# Reshaping an antibody Fv against a BON domain protein

The target was a BON domain-containing protein from Hyphomonas.

Target sequence: MSVWFPFGFEQSRAAHDAAKRLRQAFPSLKIDLHDGRIEISGIAPEEEAAILREAADTMIACRKGLAEAA

Starting Fv, with VH and VL each numbered sequentially: VH: QVQLVQSGAEVKKPGASVKVSCKASGYTFTDAVINWMRQAPGQGLEWMGWIFPLIDETTYADKFQGRVTFTLDTSISTAYMELSRLRSDDTAVYYCARFLFSERGLDYWGQGTLVTVSS VL: DVVMTQSPLSLPVTLGQPASISCRSSQSLLLSNGKSALHWYLQKPGQSPQLLIYLASNRASGVPDRFSGSGSGTDFTLKISRVEAEDVGVYYCMQNGFMLGTFGQGTKLEIK

Modelled complex:
């Protein structure tokens, strides 16, 4: 089971940081970063919505952290 | 039961702006990305960009950068596309469609909104 | 931009006969999970486009099994095993393997 989590141009750095955090938090999932999206594989169907929300929360946190550091 | 309902046809003069709405129902609005496309009369589909309600992110195709703005009203599950400084070659049917995170394409499309730009 | 090239652009077909539409991408659409980010749509006369095939080979819900998709990476094919009158319309391939999506030019299928 895979999901695609899209992100815009300006969010590539935040997406890179989010992918790293998601790999650490979910070692059984495969997290791949592509142009404009994070691909998350190995998700059980019943976990899809929860993983999507966690990815979104992680992305928002990484985006906020980079904005504050600038 | 998933449905995307767009606002009605518009007639505009060159130089004006148009705002098309796309009201979503039958799913959790923040669980999908809304894409915008257009199709000039007798022509193919042209992708304009997307907006992701969950994280309030947008991407615009280069051709439309600077003239198009995507916005949301999450309280009524509605996406908006505004195109400014209209030209006659902006005459087209404009579509919204949803993109599912589970690797599916644009699985549900709005009915289309005809925008006619004429002097 | 990723260029999507369809052939043929016009496809007259005898009712009941097979049809085949090619789509070529200027860049590989292959994903890390082995699937390709290539989708097929049908726009029937006067209607919005509808999803037929996603990820190159998966039929969307409600799509008859006479439609099949194949291919990987850069070269893709949509096949209709026996064309019916309701299959008339314009077929588009579309890629979303990159930040900016793109459509092919369209293939108009007609009954001759």
């Amino acid at each position: 089971m895979s999901v695609w989590f899209p992100f815009g141009f300006e969010q590539s750095r935040a997406a890179h940081d989010a992918a790293k955090r998601l790999r650490q938090a979910f070692p059984s999932l495969k997290i791949d970063l592509h142009d404009g999206r994070i691909e998350i594989s190995g998700i059980a169907p019943e976990e899809e919505a929860a993983i999507l929300r966690e990815a979104a929360d992680t992305m928002i946190a990484c985006r906020k952290g980079l904005a504050e550091a600038a | 039961q998933v449905q995307l309902v767009q606002s009605g046809a518009e007639v505009k003069k060159p130089g004006a702006s148009v705002k098309v709405s796309c009201k979503a129902s039958g799913y959790t609005f923040t669980d999908a990305v809304i894409n915008w496309m257009r199709q000039a009369p007798g022509q193919g589909l042209e992708w304009m960009g997307w907006i992701f309600p969950l994280i309030d992110e947008t991407t615009y195709a280069d051709k439309f950068q600077g003239r198009v703005t995507f916005t949301l009203d999450t309280s009524i599950s509605t996406a908006y596309m505004e195109l400014s400084r209209l030209r006659s070659d902006d005459t087209a049917v404009y579509y919204c469609a949803r993109f599912l995170f589970s690797e599916r394409g644009l699985d549900y499309w709005g009915q289309g909104t005809l925008v006619t730009v004429s002097s | 931009d990723v260029v999507m090239t369809q052939s043929p652009l016009s496809l007259p077909v005898t009712l009941g006969q097979p049809a085949s539409i090619s789509c070529r991408s200027s860049q590989s659409l292959l994903l890390s999970n082995g699937k390709s980010a290539l989708h097929w749509y049908l726009q029937k006369p006067g209607q919005s486009p509808q999803l037929l095939i996603y990820l190159a080979s998966n039929r969307a819900s409600g799509v008859p099994d006479r439609f099949s998709g194949s291919g990987s990476g850069t070269d893709f094919t949509l096949k209709i095993s026996r064309v019916e009158a309701e299959d008339v319309g314009v077929y588009y391939c579309m890629q979303n393997g990159f930040m900016l999506g793109t459509f092919g030019q369209g293939t108009k299928l007609e009954i001759k």

All structures and binding effects described here were computed, and none was measured.

## The VL loop at Asp32 and Ser2, and the VH contacts at Trp4 to Pro6

Round 1 put arginine in place of VL Ser32, which hydrogen-bonded to target Asp32 and Glu39. The variant was expected to be a weaker binder, and serine stayed. No reliable bound arrangement emerged. Although two acidic neighbors might seem to invite a positive charge, the site probably suited a short hydroxyl side chain better than a long, flexible one.

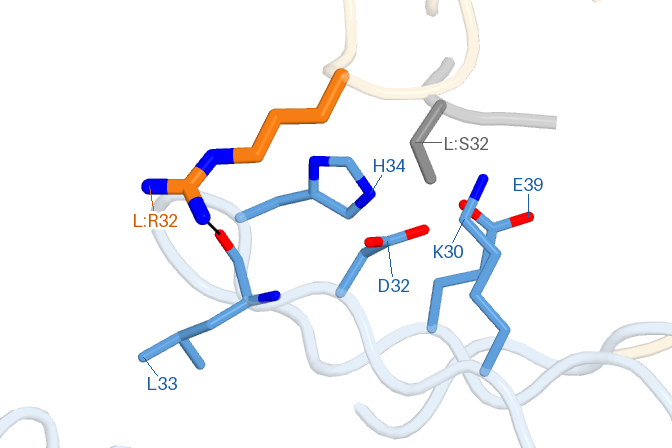
Arginine (orange) in place of VL Ser32 (gray), with target residues including Asp32, His34 and Glu39 in blue. Each close-up shows one of several predicted models, with close polar atoms joined by dashes; the text follows the consensus of the predictions, so the two can differ.

Round 2 combined leucine in place of VH Phe52 with aspartate in place of VL Asn33. The phenylalanine had rested against target Phe5 and Pro6, and the asparagine had hydrogen-bonded to target Ser2. The result was expected to be a much stronger binder and became the parent sequence, the base for further changes. Both new residues kept the old partners, while VH Phe101 gained contact with target Phe5 and VL Ser32 bonded to target His34. The loops may have settled more snugly, but neither change could be credited alone.

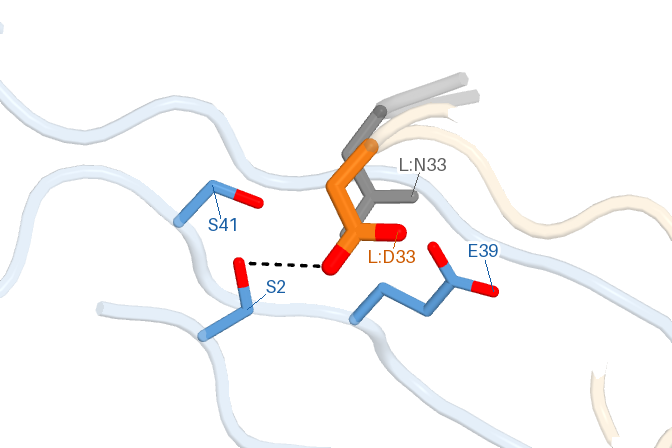
Aspartate in place of VL Asn33, with target Ser2, Glu39 and Ser41.

In round 3, lysine went in place of VL Asp33, the partner of target Ser2. A much weaker binder was predicted, so aspartate was retained. The variant could not be placed on the target with confidence. Since asparagine and aspartate had both made the hydrogen bond, the position seemed to favor a short polar group that could accept one.

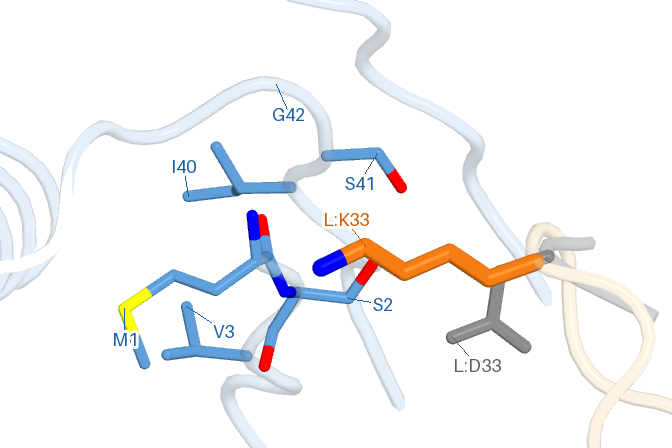
Lysine in place of VL Asp33, overlaid on the parent's pose near target Met1, Ser2 and Val3.

Round 4 tried valine in place of VH Phe99, which lay against target Trp4. This design was expected to be a stronger binder and was carried forward. Valine still touched Trp4, so an aromatic ring was evidently unnecessary. The contacts did not explain the gain: the only addition was a normally unfavorable approach of VH Arg104 to target Arg37.

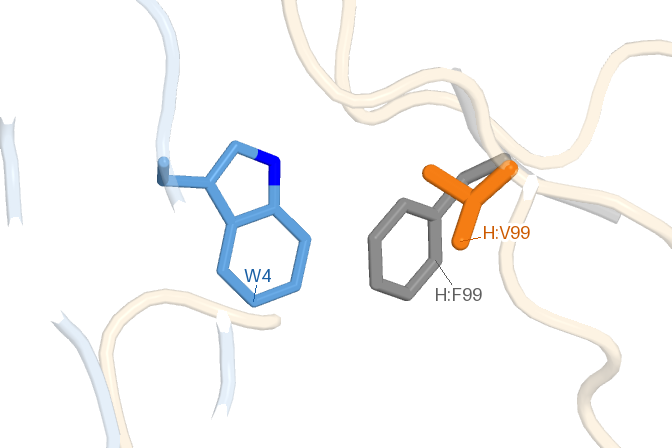
Valine in place of VH Phe99, beside target Trp4.

## The backbone bond to target Arg37

Round 5 introduced proline in place of VL Gly97, whose backbone hydrogen-bonded to target Arg37. The change was expected to give a much weaker binder and was dropped. Proline made no lasting contact, VL Ser32 lost a backbone bond to target Glu39, and VL Met99 came away from target Gly8 and Phe9. Glycine allows backbone angles that proline forbids, so a distorted loop was a plausible cause.

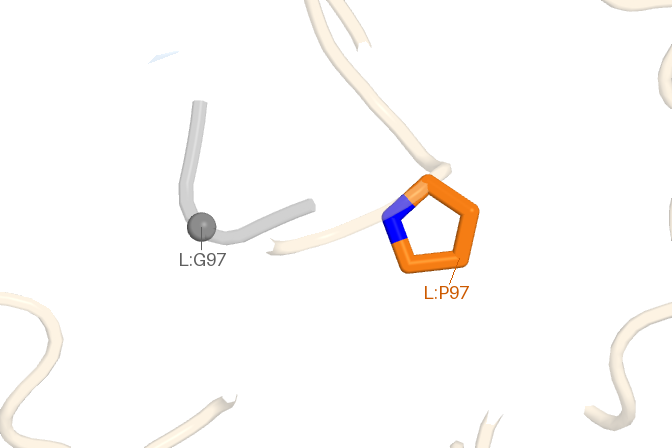
Proline in place of VL Gly97, with the parent overlaid on the new pose.

## The VH loops along the target's first strand and helical face

Round 6 paired glutamine in place of VH Glu57 with arginine in place of VH Phe101. The glutamate had touched target Gln11 and formed a salt bridge with Arg63. The phenylalanine had contacted target Pro6 and Leu52 while bonding, backbone to backbone, with Trp4. The pair was expected to make a much weaker binder and was discarded. No dependable model of the complex resulted. Losing the salt bridge or bringing a charge onto a nonpolar patch could each have been responsible.

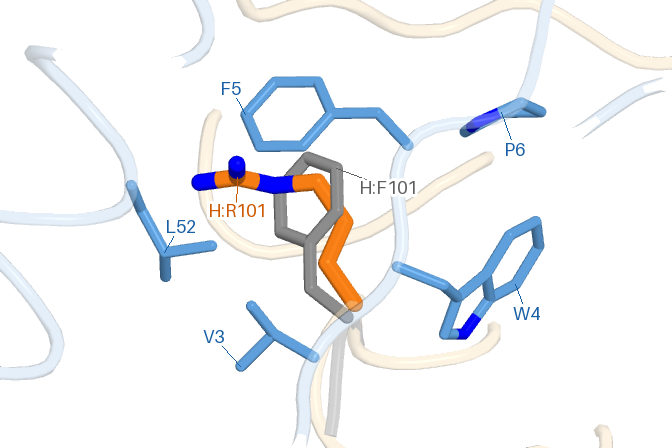
Arginine in place of VH Phe101, with target Trp4, Pro6 and Leu52.

In round 7, asparagine stood in place of VH Leu54, which had leaned on Ala56 in a target helix. Leucine was kept, as the variant was expected to be a much weaker binder. Asparagine only grazed target Phe5, Ala56 and Ile60, although VH Glu57 gained a bond to the backbone of target Gly8. These nonpolar side chains probably offered the amide nothing to replace its hydrogen bonds with water.

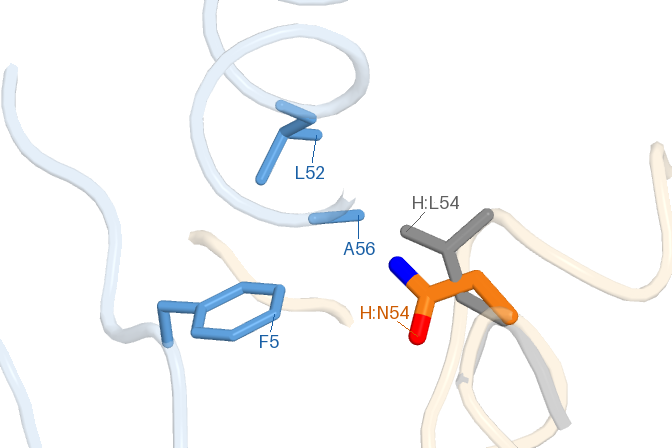
Asparagine in place of VH Leu54, with target Phe5, Leu52 and Ala56.

Round 8 placed tryptophan in place of VH Ser102, which had only brushed target Met1, Ser2, Val3 and Glu48. The prediction was for a weaker binder, and the parent sequence stood. Tryptophan settled against target Val3, VH Leu54 reached target Leu52, and VH Glu57 bonded to the backbone of target Gly8. However, VH Leu52 lost target Pro6. The large ring may have won its contact by shifting the fit elsewhere.

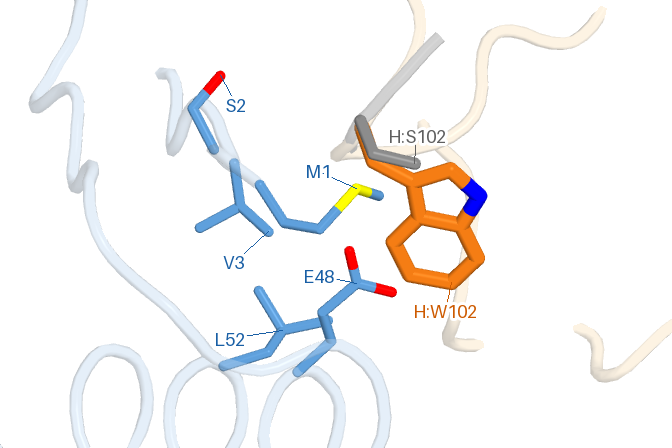
Tryptophan in place of VH Ser102, with target Met1, Val3 and Glu48.

Round 9 tested leucine in place of VH Phe101, the residue lying against target Pro6 and Leu52. It was expected to yield a weaker binder and was not adopted. Leucine preserved both contacts and the backbone pairing with target Trp4, while VH Leu54 gained target Phe5 and VH Glu57 again bonded to Gly8. The broad aromatic ring probably covered this nonpolar patch more fully, a reading also consistent with the arginine variant of round 6.

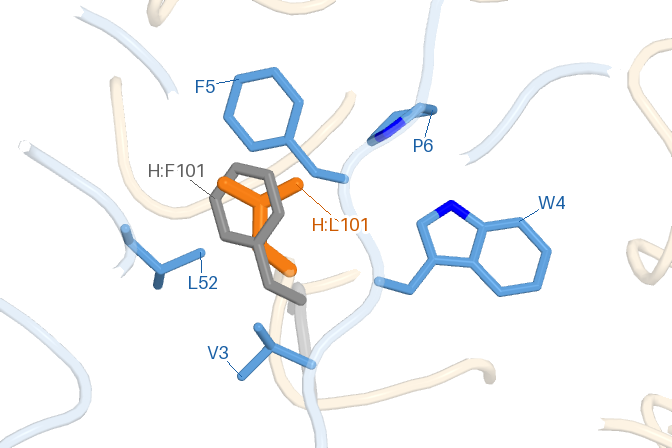
Leucine in place of VH Phe101, with target Trp4, Pro6 and Leu52.

Round 10 put phenylalanine in place of VH Val33, another neighbor of target Pro6. This variant was expected to be a much weaker binder, so valine remained. Phenylalanine touched the same proline, leaving the loss unexplained by the contacts. Crowding among the side chains around Pro6 was one possibility.

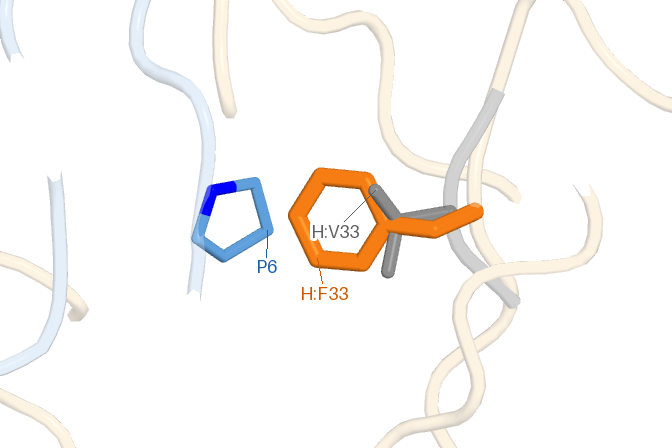
Phenylalanine in place of VH Val33, beside target Pro6.

Round 11 brought arginine in place of VH Glu57, the salt-bridge partner of target Arg63, and leucine in place of VL Phe98, which had skimmed target Asp35 and Arg37. A much weaker binder was expected, and neither change was kept. How the variant would sit was uncertain. Charge reversal could have turned attraction to Arg63 into repulsion. Both variants lacking Glu57 fared badly, but each carried a second change, so its role was never isolated.

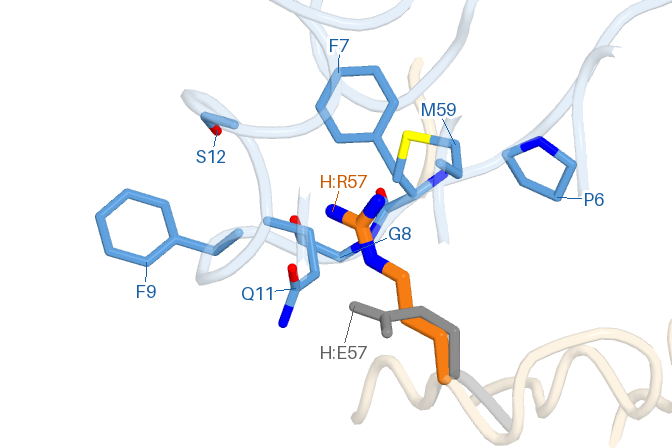
Arginine in place of VH Glu57, overlaid on the parent's pose near target Gly8, Gln11 and Met59.

## The target loops at Phe9 and Gly36 and their neighboring strands

In round 12, phenylalanine went in place of VL Met99, which contacted target Gly8, Phe9 and Gly36. Expected to be a stronger binder, this design became the parent sequence. The ring kept those partners and added target Phe7 and Asp35, although VH Ile55 lost its backbone bond to target Arg63. Glycines leave the backbone exposed, and a flat ring probably covered this surface better than a flexible methionine did.

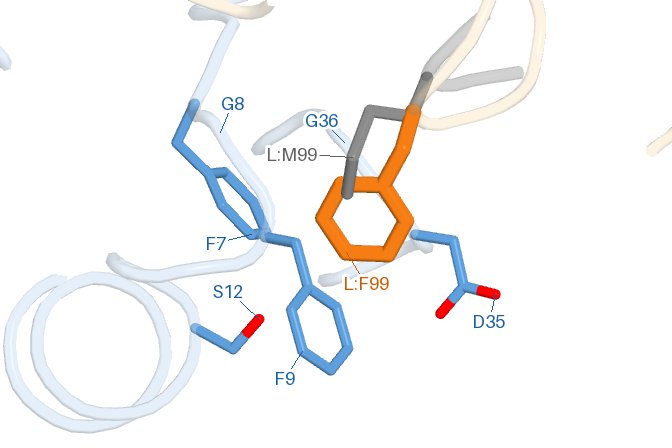
Phenylalanine in place of VL Met99, with target Phe7, Gly8, Phe9, Asp35 and Gly36.

Round 13 used tyrosine in place of VH Thr58 and phenylalanine in place of VH Thr59. The first threonine had no persistent contact, and the second lightly touched target Phe7 and Gly8. The variant was expected to bind about as well as the parent sequence, which was retained. Tyrosine grazed target Gly8, and phenylalanine lay against Gly8 and Phe9. VH Trp50 also reached Gly8, and VH Ile55 met target Met59 and regained its bond to Arg63. These gains may have been offset when VH Arg104 left target Trp4 and VL Gly97 lost its bond to Arg37.

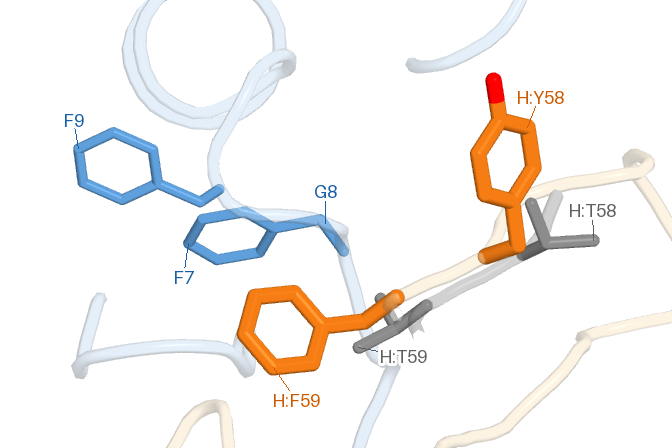
Tyrosine in place of VH Thr58 and phenylalanine in place of VH Thr59, with target Phe7, Gly8 and Phe9.

Round 14 joined methionine in place of VH Trp50 with lysine in place of VL Ser32. The tryptophan had covered target Pro6 and Phe7, while the serine had hydrogen-bonded to target Lys30, Asp32, His34 and Glu39. Together they were expected to produce a much weaker binder and were set aside. Methionine kept only Pro6, and lysine touched Asp32 and His34 without any of the hydrogen bonds. Either loss could have mattered, though the lysine echoed the arginine of round 1.

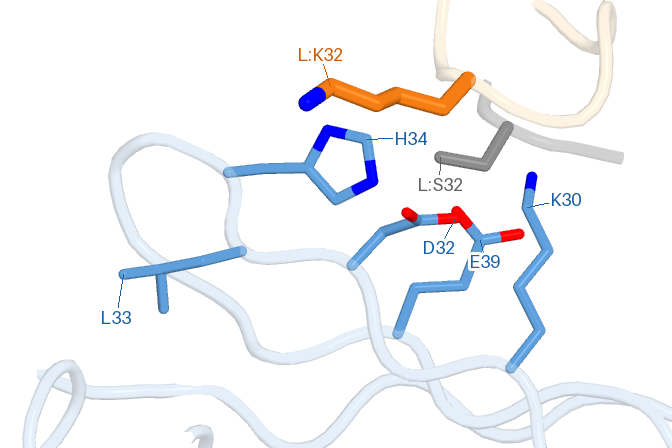
Lysine in place of VL Ser32, with target Lys30, Asp32, His34 and Glu39.

Round 15 tried isoleucine in place of VL Asn96, by then only in glancing contact with target Trp4. Predicted binding was essentially unchanged, and asparagine stayed. The new residue made a backbone hydrogen bond to target Arg37, but VL Ser32 lost its packing against target Asp32, its bond to His34 and its backbone bond to Glu39. VL Asp33 also drew near the like-charged Glu39. Gain and losses apparently cancelled.

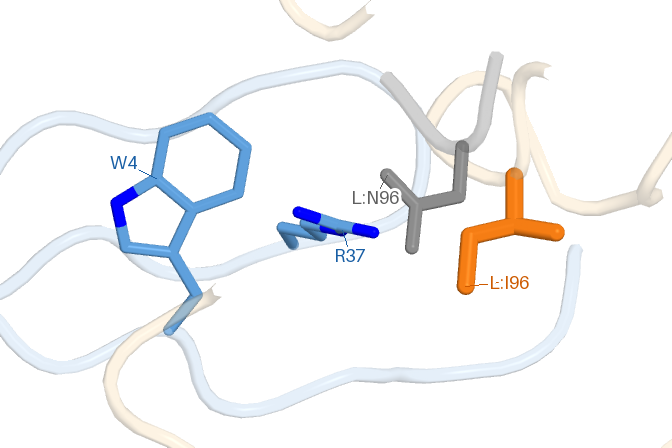
Isoleucine in place of VL Asn96, with target Trp4 and Arg37.

Round 16 set aspartate in place of VL Phe99, which spanned target Phe7 to Phe9, Asp35 and Gly36. The design was expected to be a much weaker binder and went no further. Aspartate barely reached those residues. It probably lacked the surface to bridge the loops, and its charge may have been unwelcome beside Asp35.

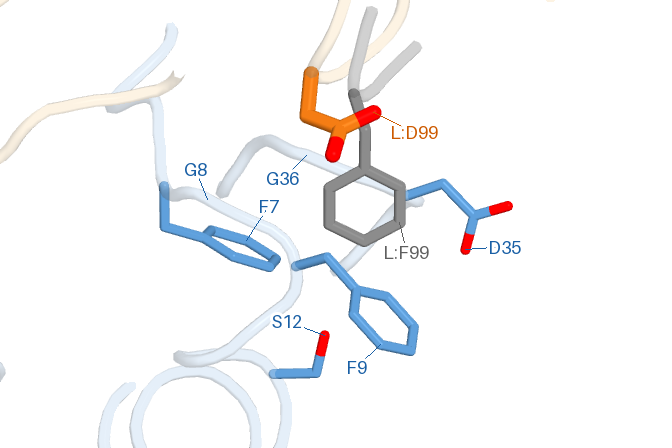
Aspartate in place of VL Phe99, with target Phe7, Phe9, Asp35 and Gly36.

Round 17 combined alanine in place of VL Gly97, the backbone partner of target Arg37, with glycine in place of the loop-spanning VL Phe99. The outcome was a much weaker predicted binder, leaving the parent sequence intact. Alanine made only faint contact with target Asp35 and Arg37, as did glycine with Asp35 and Gly36, and VH Leu52 lost target Pro6. The loss of both the hydrogen bond and the ring recalled rounds 5 and 16, but their shares could not be separated.

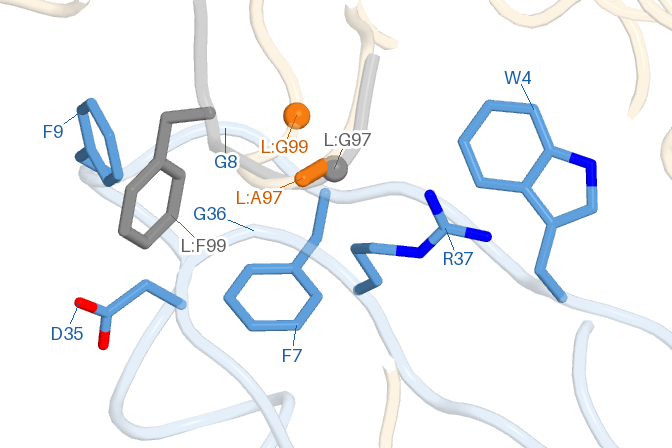
Alanine in place of VL Gly97 and glycine in place of VL Phe99, with target Phe9, Asp35, Gly36 and Arg37.

## The interface as a whole

The best design came from round 12. It carried leucine in place of VH Phe52, valine in place of VH Phe99, aspartate in place of VL Asn33 and phenylalanine in place of VL Met99. It was expected to be a much stronger binder than the starting Fv, and its interface was modelled with confidence.

Final sequence: VH: QVQLVQSGAEVKKPGASVKVSCKASGYTFTDAVINWMRQAPGQGLEWMGWILPLIDETTYADKFQGRVTFTLDTSISTAYMELSRLRSDDTAVYYCARVLFSERGLDYWGQGTLVTVSS VL: DVVMTQSPLSLPVTLGQPASISCRSSQSLLLSDGKSALHWYLQKPGQSPQLLIYLASNRASGVPDRFSGSGSGTDFTLKISRVEAEDVGVYYCMQNGFFLGTFGQGTKLEIK

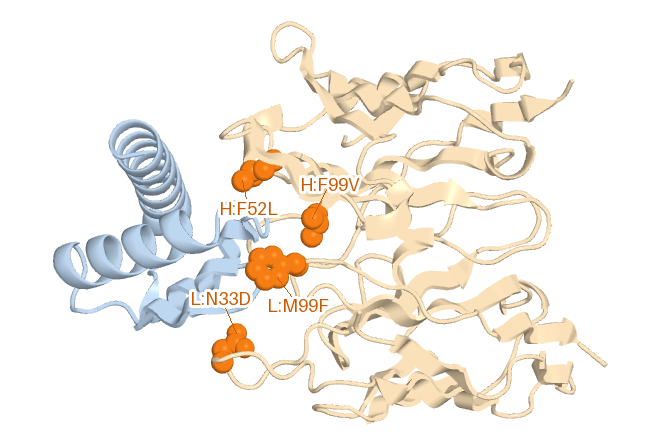
The final complex, with the target in pale blue, the Fv in pale orange and the changed side chains as orange spheres.

In VH, the predictions favored nonpolar cover for the target's first strand and helical face, supplied by Trp50, Leu52, Leu54, Ile55 and an aromatic Phe101, with Glu57 facing target Arg63. Size mattered by position: valine was preferred to phenylalanine at VH 33 and 99, and serine to tryptophan at VH 102.

In VL, they favored a small hydrogen-bonding serine at 32, a short polar residue such as aspartate at 33, glycine at 97 and a phenylalanine ring at 99 bridging the target's loops. They argued against long positive side chains at VL 32 and 33, proline at VL 97, a small or acidic residue at VL 99, and a polar amide at VH 54.